Q: The target is a response regulator from Variovorax: MTTTVYAVGPCPDERKWIESALAQCVDAIVFLDDGAALLARVPTGPGACLLTSADADEAATLKLVRELRRRGATLPVIVLGPHSAFRTAVDIARLDATDFLERPVSVRQLRAAVRRVCFDVK

The starting design is a 63-residue minibinder: RRIYSEEDLRRESRYLRILFRMIKRAREKGLLSDELLEELEREYDRSLEKFREIYDYVINNNR

Here is the predicted structure of the unmutated complex.
Amino acid sequence: MTTTVYAVGPCPDERKWIESALAQCVDAIVFLDDGAALLARVPTGPGACLLTSADADEAATLKLVRELRRRGATLPVIVLGPHSAFRTAVDIARLDATDFLERPVSVRQLRAAVRRVCFDVK
Amino acid sequence: RRIYSEEDLRRESRYLRILFRMIKRAREKGLLSDELLEELEREYDRSLEKFREIYDYVINNNR
């Protein structure tokens, strides 16, 4: 099984951190400019997951997850966000988000979340 | 949906886990007002009640 993490929303510094943290944990990391890029080619295979940031643009994050689920996508979703985004985090969790990780996120926490969604997917 | 599936159970279980972590972090870090923390705890209690309902249906497969 090929494990691929699709990332939407991380800033350039966070992208570098994600690359480093997951370097030997997954087979590929695909950074997308926005949710529209993900929606244009929603991954459907096993071993794929979405890693998305719920930063100051919380509405965009919620819209992305809502649209994914509306289309019937079961893609696992891991959300990164500040604690202050708790209401949005609850809404996204209600839309079958697989995990929410509050920043700052340790390498161990990120790896554990990704492994859980990638290894348990059939 | 009127009936529950194993998928519904997994979905609610994940929701409970996320809520629990949020509440735990809020208490540890003091990041939320007492009012917002109480609101989050009420949501957790509602979700737990729903989880029990789903669990009973799915495990027993009886109505």

How does it sit on the target?

A: It has no reliable placement. All structures and binding effects here come from computational prediction, not laboratory measurement. Every swap is in the binder, and residues numbered above 63 are the target's. The best design so far is the baseline.

Q: The first trial swaps leucine 31 to histidine in a loop and leucine 36 to glutamine in helix 2. Neither leucine has dependable contacts. Is this affinity-enhancing, affinity-reducing or neutral?

A: Affinity-enhancing, as predicted, and both swaps enter the baseline. His31 rests against the target's His83, and Gln36 against Phe86. These more polar side chains may help define one orientation.

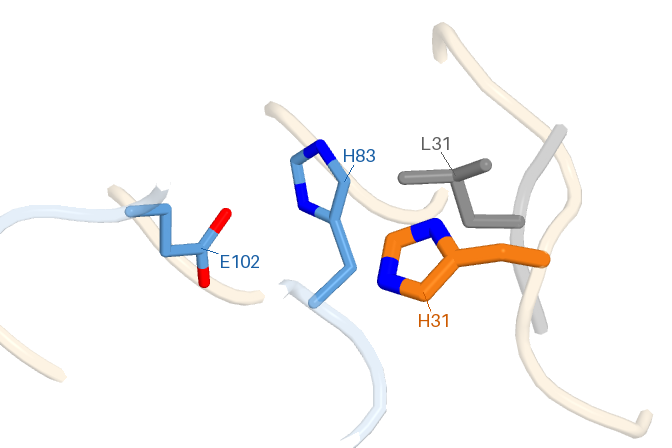
Leucine 31 to histidine near His83 and Glu102, with the old side chain gray, the new orange and target residues blue. These views use one predicted model apiece and draw its polar contacts as dashes; the discussion ignores those that don't recur across predictions.

Q: In helix 1, Arg14 forms a salt bridge with the target's Asp96 and touches Thr98, while Arg21 pairs with Asp99. With arginine 14 to leucine and arginine 21 to glutamate, is binding up, down or flat?

A: Predicted binding is far down, so the baseline stays. The binder loses its defined placement, probably because both bridges disappear and Glu21 brings negative charge to an acidic patch.

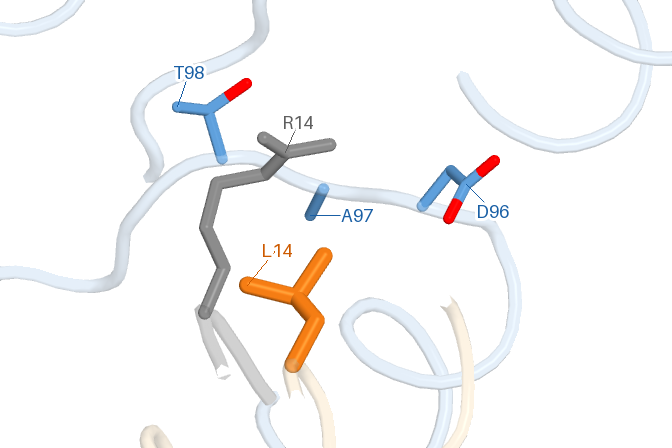
Arginine 14 to leucine beside target Asp96, Ala97 and Thr98.

Q: Tyr15 lies against Ala93 and Arg94, hydrogen-bonding to the latter; Ser47 has no steady partner. Do tyrosine 15 to phenylalanine and serine 47 to glycine make the association less stable?

A: No, the modelled association becomes much more stable, and both are kept. Phe15 retains the packing, and Gly47 grazes Arg94. Leu19 and Glu43 replace Met22 against Val90, while Glu39 replaces Leu32 against Phe86. A nonpolar ring may seat better here, though either swap could be responsible.

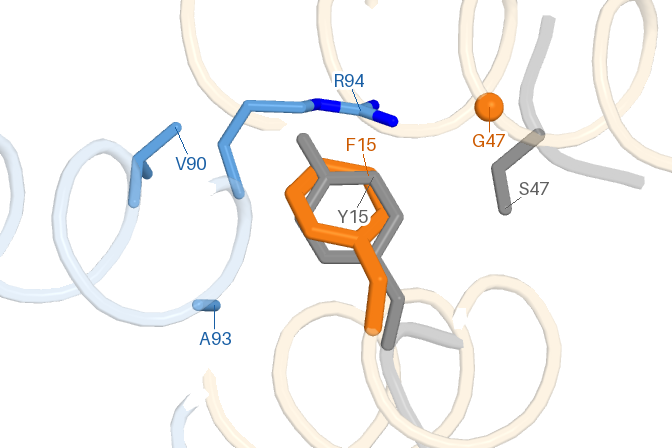
Tyrosine 15 to phenylalanine and serine 47 to glycine near target Val90, Ala93 and Arg94.

Q: Phe15 covers Ala93 and Arg94, and Leu32 brushes His83 and Phe86. How do phenylalanine 15 to aspartate and leucine 32 to tyrosine affect the bound state?

A: It is predicted to be greatly destabilised, and both are dropped. No clear arrangement remains. A short, charged aspartate probably cannot replace the ring's packing, even beside an arginine.

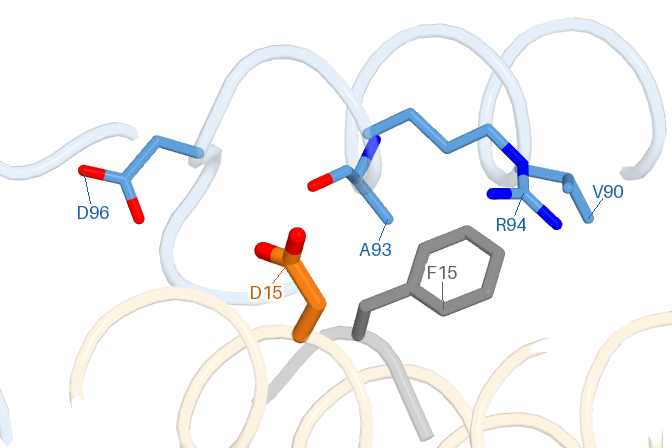
Phenylalanine 15 to aspartate near target Val90, Ala93, Arg94 and Asp96.

Q: How would you classify phenylalanine 15 to leucine, at that same patch, with glutamate 39 to isoleucine? Glu39 touches Phe86 and pairs with Arg87.

A: Affinity-reducing in the prediction, so neither stays. Both new residues keep the packing partners, but the Arg87 bridge goes, and Arg94 pairs with the binder's Glu43 instead of Glu12. Altered charge pairing or leucine's smaller surface could explain it.

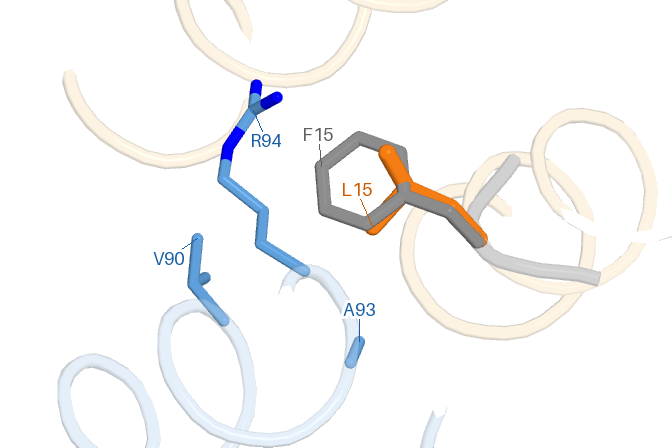
Phenylalanine 15 to leucine beside target Val90, Ala93 and Arg94.

Q: Leu19 contacts Val90. Arg21 bridges to Asp99, hydrogen-bonds to Phe100's backbone and sits near Arg116. Which way does binding go with leucine 19 to valine and arginine 21 to lysine?

A: Up, by prediction, and both join the baseline. Val19 only skims Val90. Lys21 keeps the salt bridge without the close approach to Arg116, which may ease repulsion.

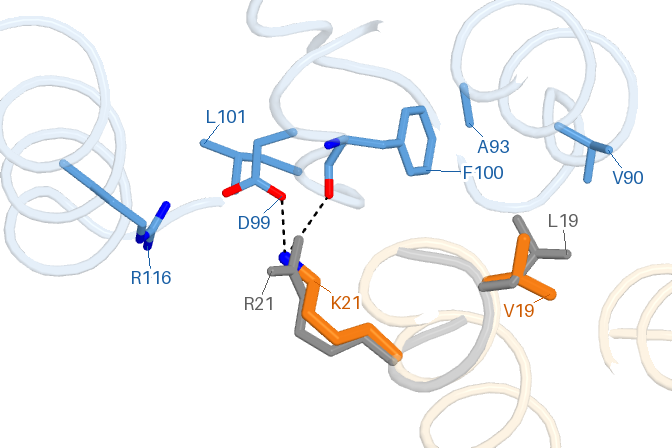
Arginine 21 to lysine and leucine 19 to valine near target Val90, Asp99, Phe100 and Arg116.

Q: Arg14 pairs with Asp96, and Leu32 lightly touches His83 and Phe86. Do arginine 14 to tyrosine and leucine 32 to threonine weaken the association?

A: Yes, the computed association is far less stable, and the baseline holds. Tyr14 merely grazes the Asp96 loop, and Met22 leaves Phe100. Hydrogen bonds form from Thr32 to His83 and from Arg25 to Glu102's backbone, but the lost salt bridge probably outweighs them.

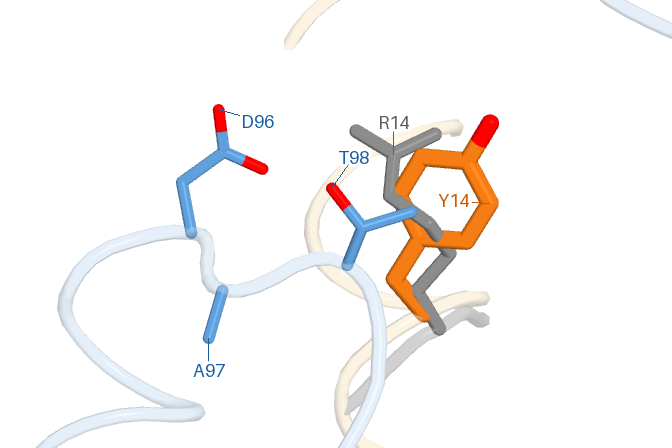
Arginine 14 to tyrosine beside target Asp96, Ala97 and Thr98.

Q: Lys21 pairs with Asp99, while Glu39 meets Phe86 and Arg87. What do lysine 21 to asparagine and glutamate 39 to arginine do to the bound state?

A: The modelled state is destabilised, so neither is kept. Asn21 has no lasting contact, and Arg39 sits near Arg87, probably turning attraction into repulsion.

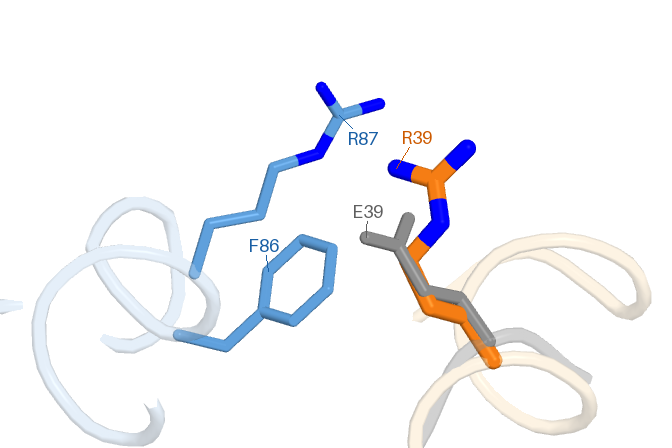
Glutamate 39 to arginine beside target Phe86 and Arg87.

Q: With Lys21 on Asp99 and Gln36 on Phe86, how would you classify lysine 21 to leucine plus glutamine 36 to histidine?

A: Neutral for predicted affinity, leaving the baseline unchanged. His36 still meets Phe86, while Leu21 finds no partner. Either that salt bridge is dispensable or histidine compensates.

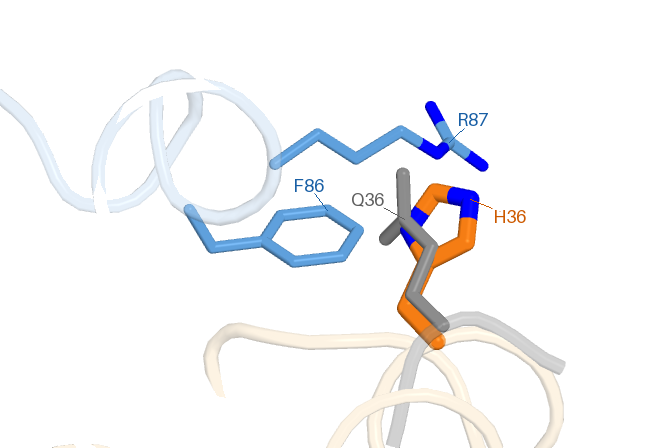
Glutamine 36 to histidine beside target Phe86 and Arg87.

Q: Arg11 packs and pairs with Asp96; Met22 touches Phe86, Ala89 and Phe100. Up, down or flat for arginine 11 to lysine and methionine 22 to leucine?

A: Predicted binding is up, and both carry forward. Lys11 touches Asp96 without a salt bridge, Leu22 keeps Ala89 and Phe100, and Glu39 leaves Phe86. These contacts do not explain the gain.

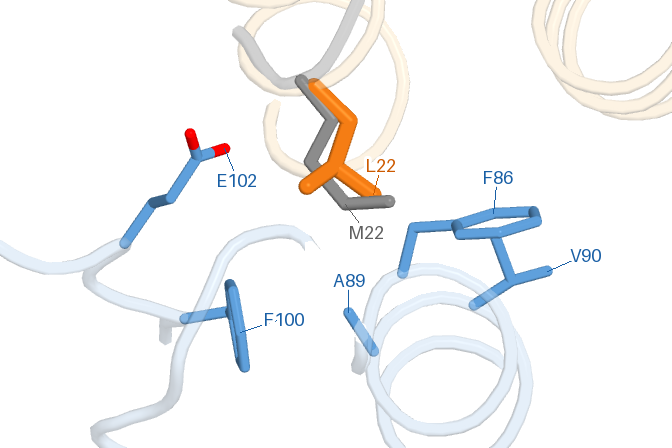
Methionine 22 to leucine near target Phe86, Ala89 and Phe100.

Q: Phe15 now covers Val90, Ala93 and Arg94, and Ile18 meets Ala93 and Asp99. Do phenylalanine 15 to tyrosine and isoleucine 18 to tyrosine make the association less stable?

A: Yes, much less stable in the prediction, so both are discarded. The binder's position becomes uncertain. Tyr15 allows a defined placement in an earlier baseline, so crowding by Tyr18 is a plausible contributor.

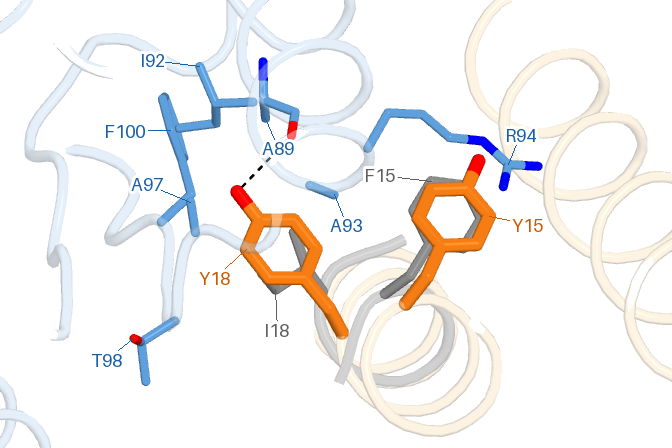
Isoleucine 18 to tyrosine and phenylalanine 15 to tyrosine near target Ile92, Ala93, Arg94 and Phe100.

Q: Neither Ile3, in a loop, nor Arg46, in helix 2, consistently touches the target. How would you characterise isoleucine 3 to threonine with arginine 46 to isoleucine?

A: The computed bound state is essentially unaltered, and the baseline stays. Neither replacement engages the target, which probably explains it.

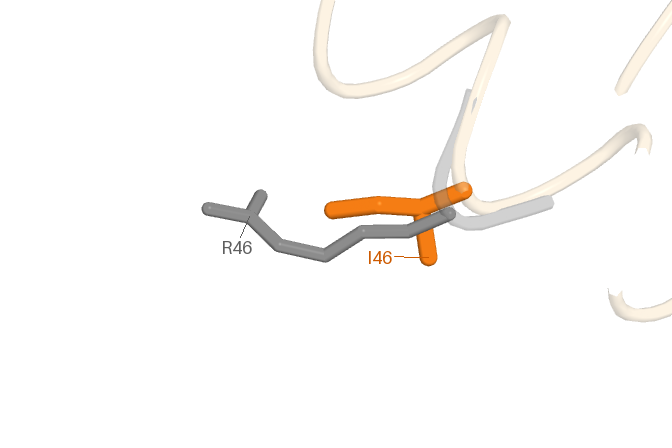
Arginine 46 to isoleucine, with no target residue close enough to draw.

Q: Lys11 rests on Asp96, and Lys21 now bonds to both Asp99 and Phe100's backbone. Are lysine 11 to tyrosine and lysine 21 to phenylalanine enhancing, reducing or neutral?

A: Strongly affinity-reducing, as modelled, and neither stays. Tyr11 lies against Arg94 and Asp96 and hydrogen-bonds to Arg94's backbone, but Phe21 has no steady partner. Removing two positive charges along an acidic stretch may be the cost.

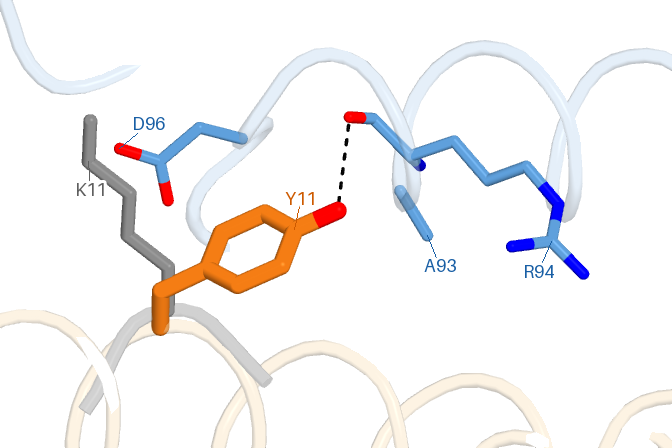
Lysine 11 to tyrosine near target Ala93, Arg94 and Asp96.

Q: The binder's terminal residues have no regular target contacts. Which way does binding move with arginine 1 to asparagine and arginine 63 to glutamine?

A: Predicted binding is about flat, so the baseline stands. Both ends remain unengaged, apparently outside the interface.

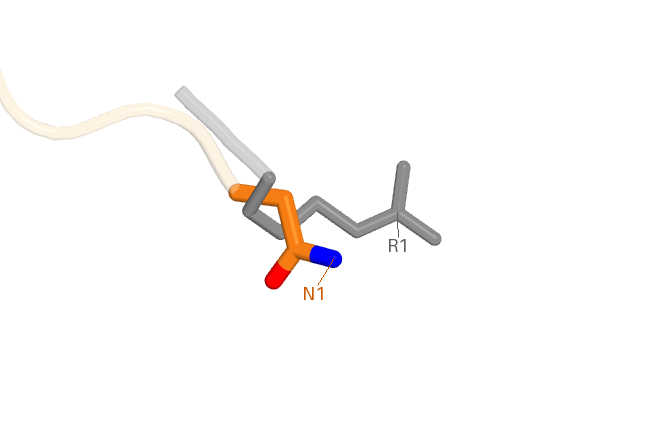
Arginine 1 to asparagine, with no target residue within drawing range.

Q: Glu12 pairs with Arg94, beside Phe15 on the Val90, Ala93 and Arg94 patch. Do glutamate 12 to aspartate and phenylalanine 15 to arginine loosen the association?

A: Yes, it is expected to be far less stable, and both are dropped. The shorter Asp12 loses the bridge. Arg15 still lies against Ala93 and Arg94, but its positive charge probably repels the latter.

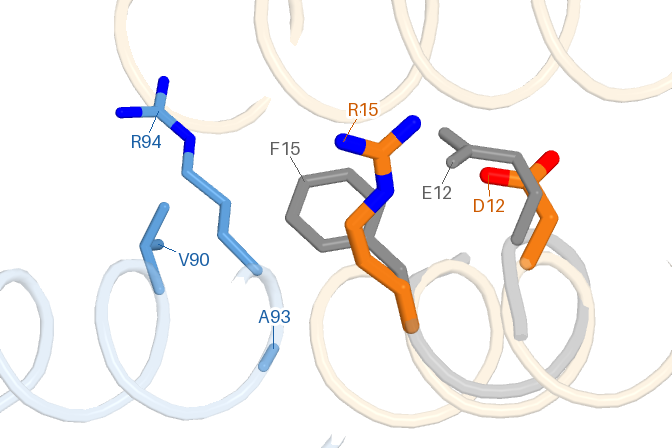
Phenylalanine 15 to arginine and glutamate 12 to aspartate near target Val90, Ala93 and Arg94.

Q: Ile18 touches Ala93 and Asp99, and Glu39 pairs with Arg87. What is the impact of isoleucine 18 to arginine and glutamate 39 to tyrosine?

A: The predicted bound state is about as stable, so the baseline remains. Arg18 bridges to Asp96 and hydrogen-bonds to the backbone of Ala97 and Thr98, while Tyr39 covers Phe86, Arg87 and Val90. Losses may offset these gains: Lys11 leaves Asp96, Arg17 loses its Asp99 bridge, and Lys21 its Phe100 bond.

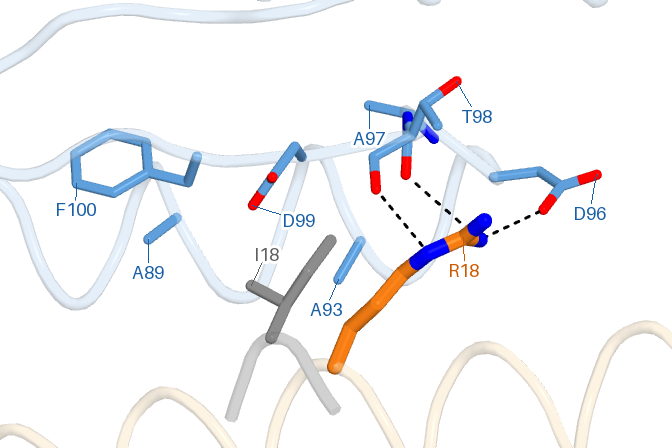
Isoleucine 18 to arginine near target Ala93, Asp96, Ala97 and Thr98.

Q: Arg25 packs and pairs with Glu102; His31 touches His83 and hydrogen-bonds to Glu102. How would you classify arginine 25 to valine with histidine 31 to arginine?

A: Affinity-reducing, by prediction, and neither is kept. Both packing contacts survive and Leu22 gains Phe86, but Glu102 loses its salt bridge and hydrogen bond, the likely cause.

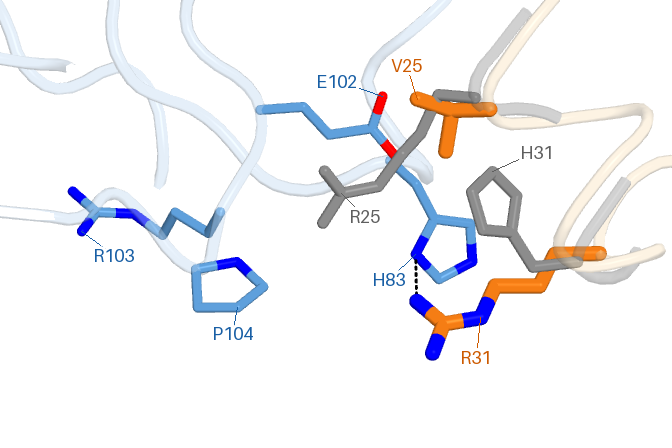
Arginine 25 to valine and histidine 31 to arginine near target His83 and Glu102.

Q: Which design is best overall?

A: The one carrying Lys11, Phe15, Val19, Lys21, Leu22, His31, Gln36 and Gly47. It has a confidently modelled interface and is predicted to bind far better than the start.

Its sequence is: RRIYSEEDLRKESRFLRIVFKLIKRAREKGHLSDEQLEELEREYDRGLEKFREIYDYVINNNR

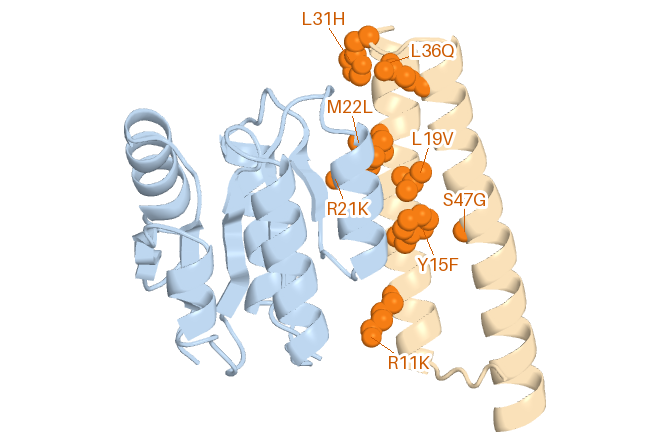
The final complex, with the target pale blue, the binder pale orange and side chains that differ from the start as orange spheres.

Q: What does this target want from a binder?

A: Since the swaps come in pairs, individual roles are inferred. The predictions favor a nonpolar centre on binder helix 1: Phe15 over the target's Val90, Ala93 and Arg94, Ile18 against Ala93, and Leu22 against Ala89 and Phe100. Beside it, His31 meets the target's His83, while Leu32, Gln36 and Leu40 gather on Phe86.

Around that centre, they favor complementary charges: Arg14 for the target's Asp96, Arg17 and Lys21 for Asp99, Arg25 for Glu102, Glu12 for Arg94, and Glu39 for Arg87. Positions 18, 21 and 39 allow some alternatives, and the binder's ends seem to matter little.

They disfavor charge at position 15, tyrosines together at 15 and 18, stripping positive residues from the face that meets the target's acidic stretch, and new arginines facing its Arg87 or Arg94.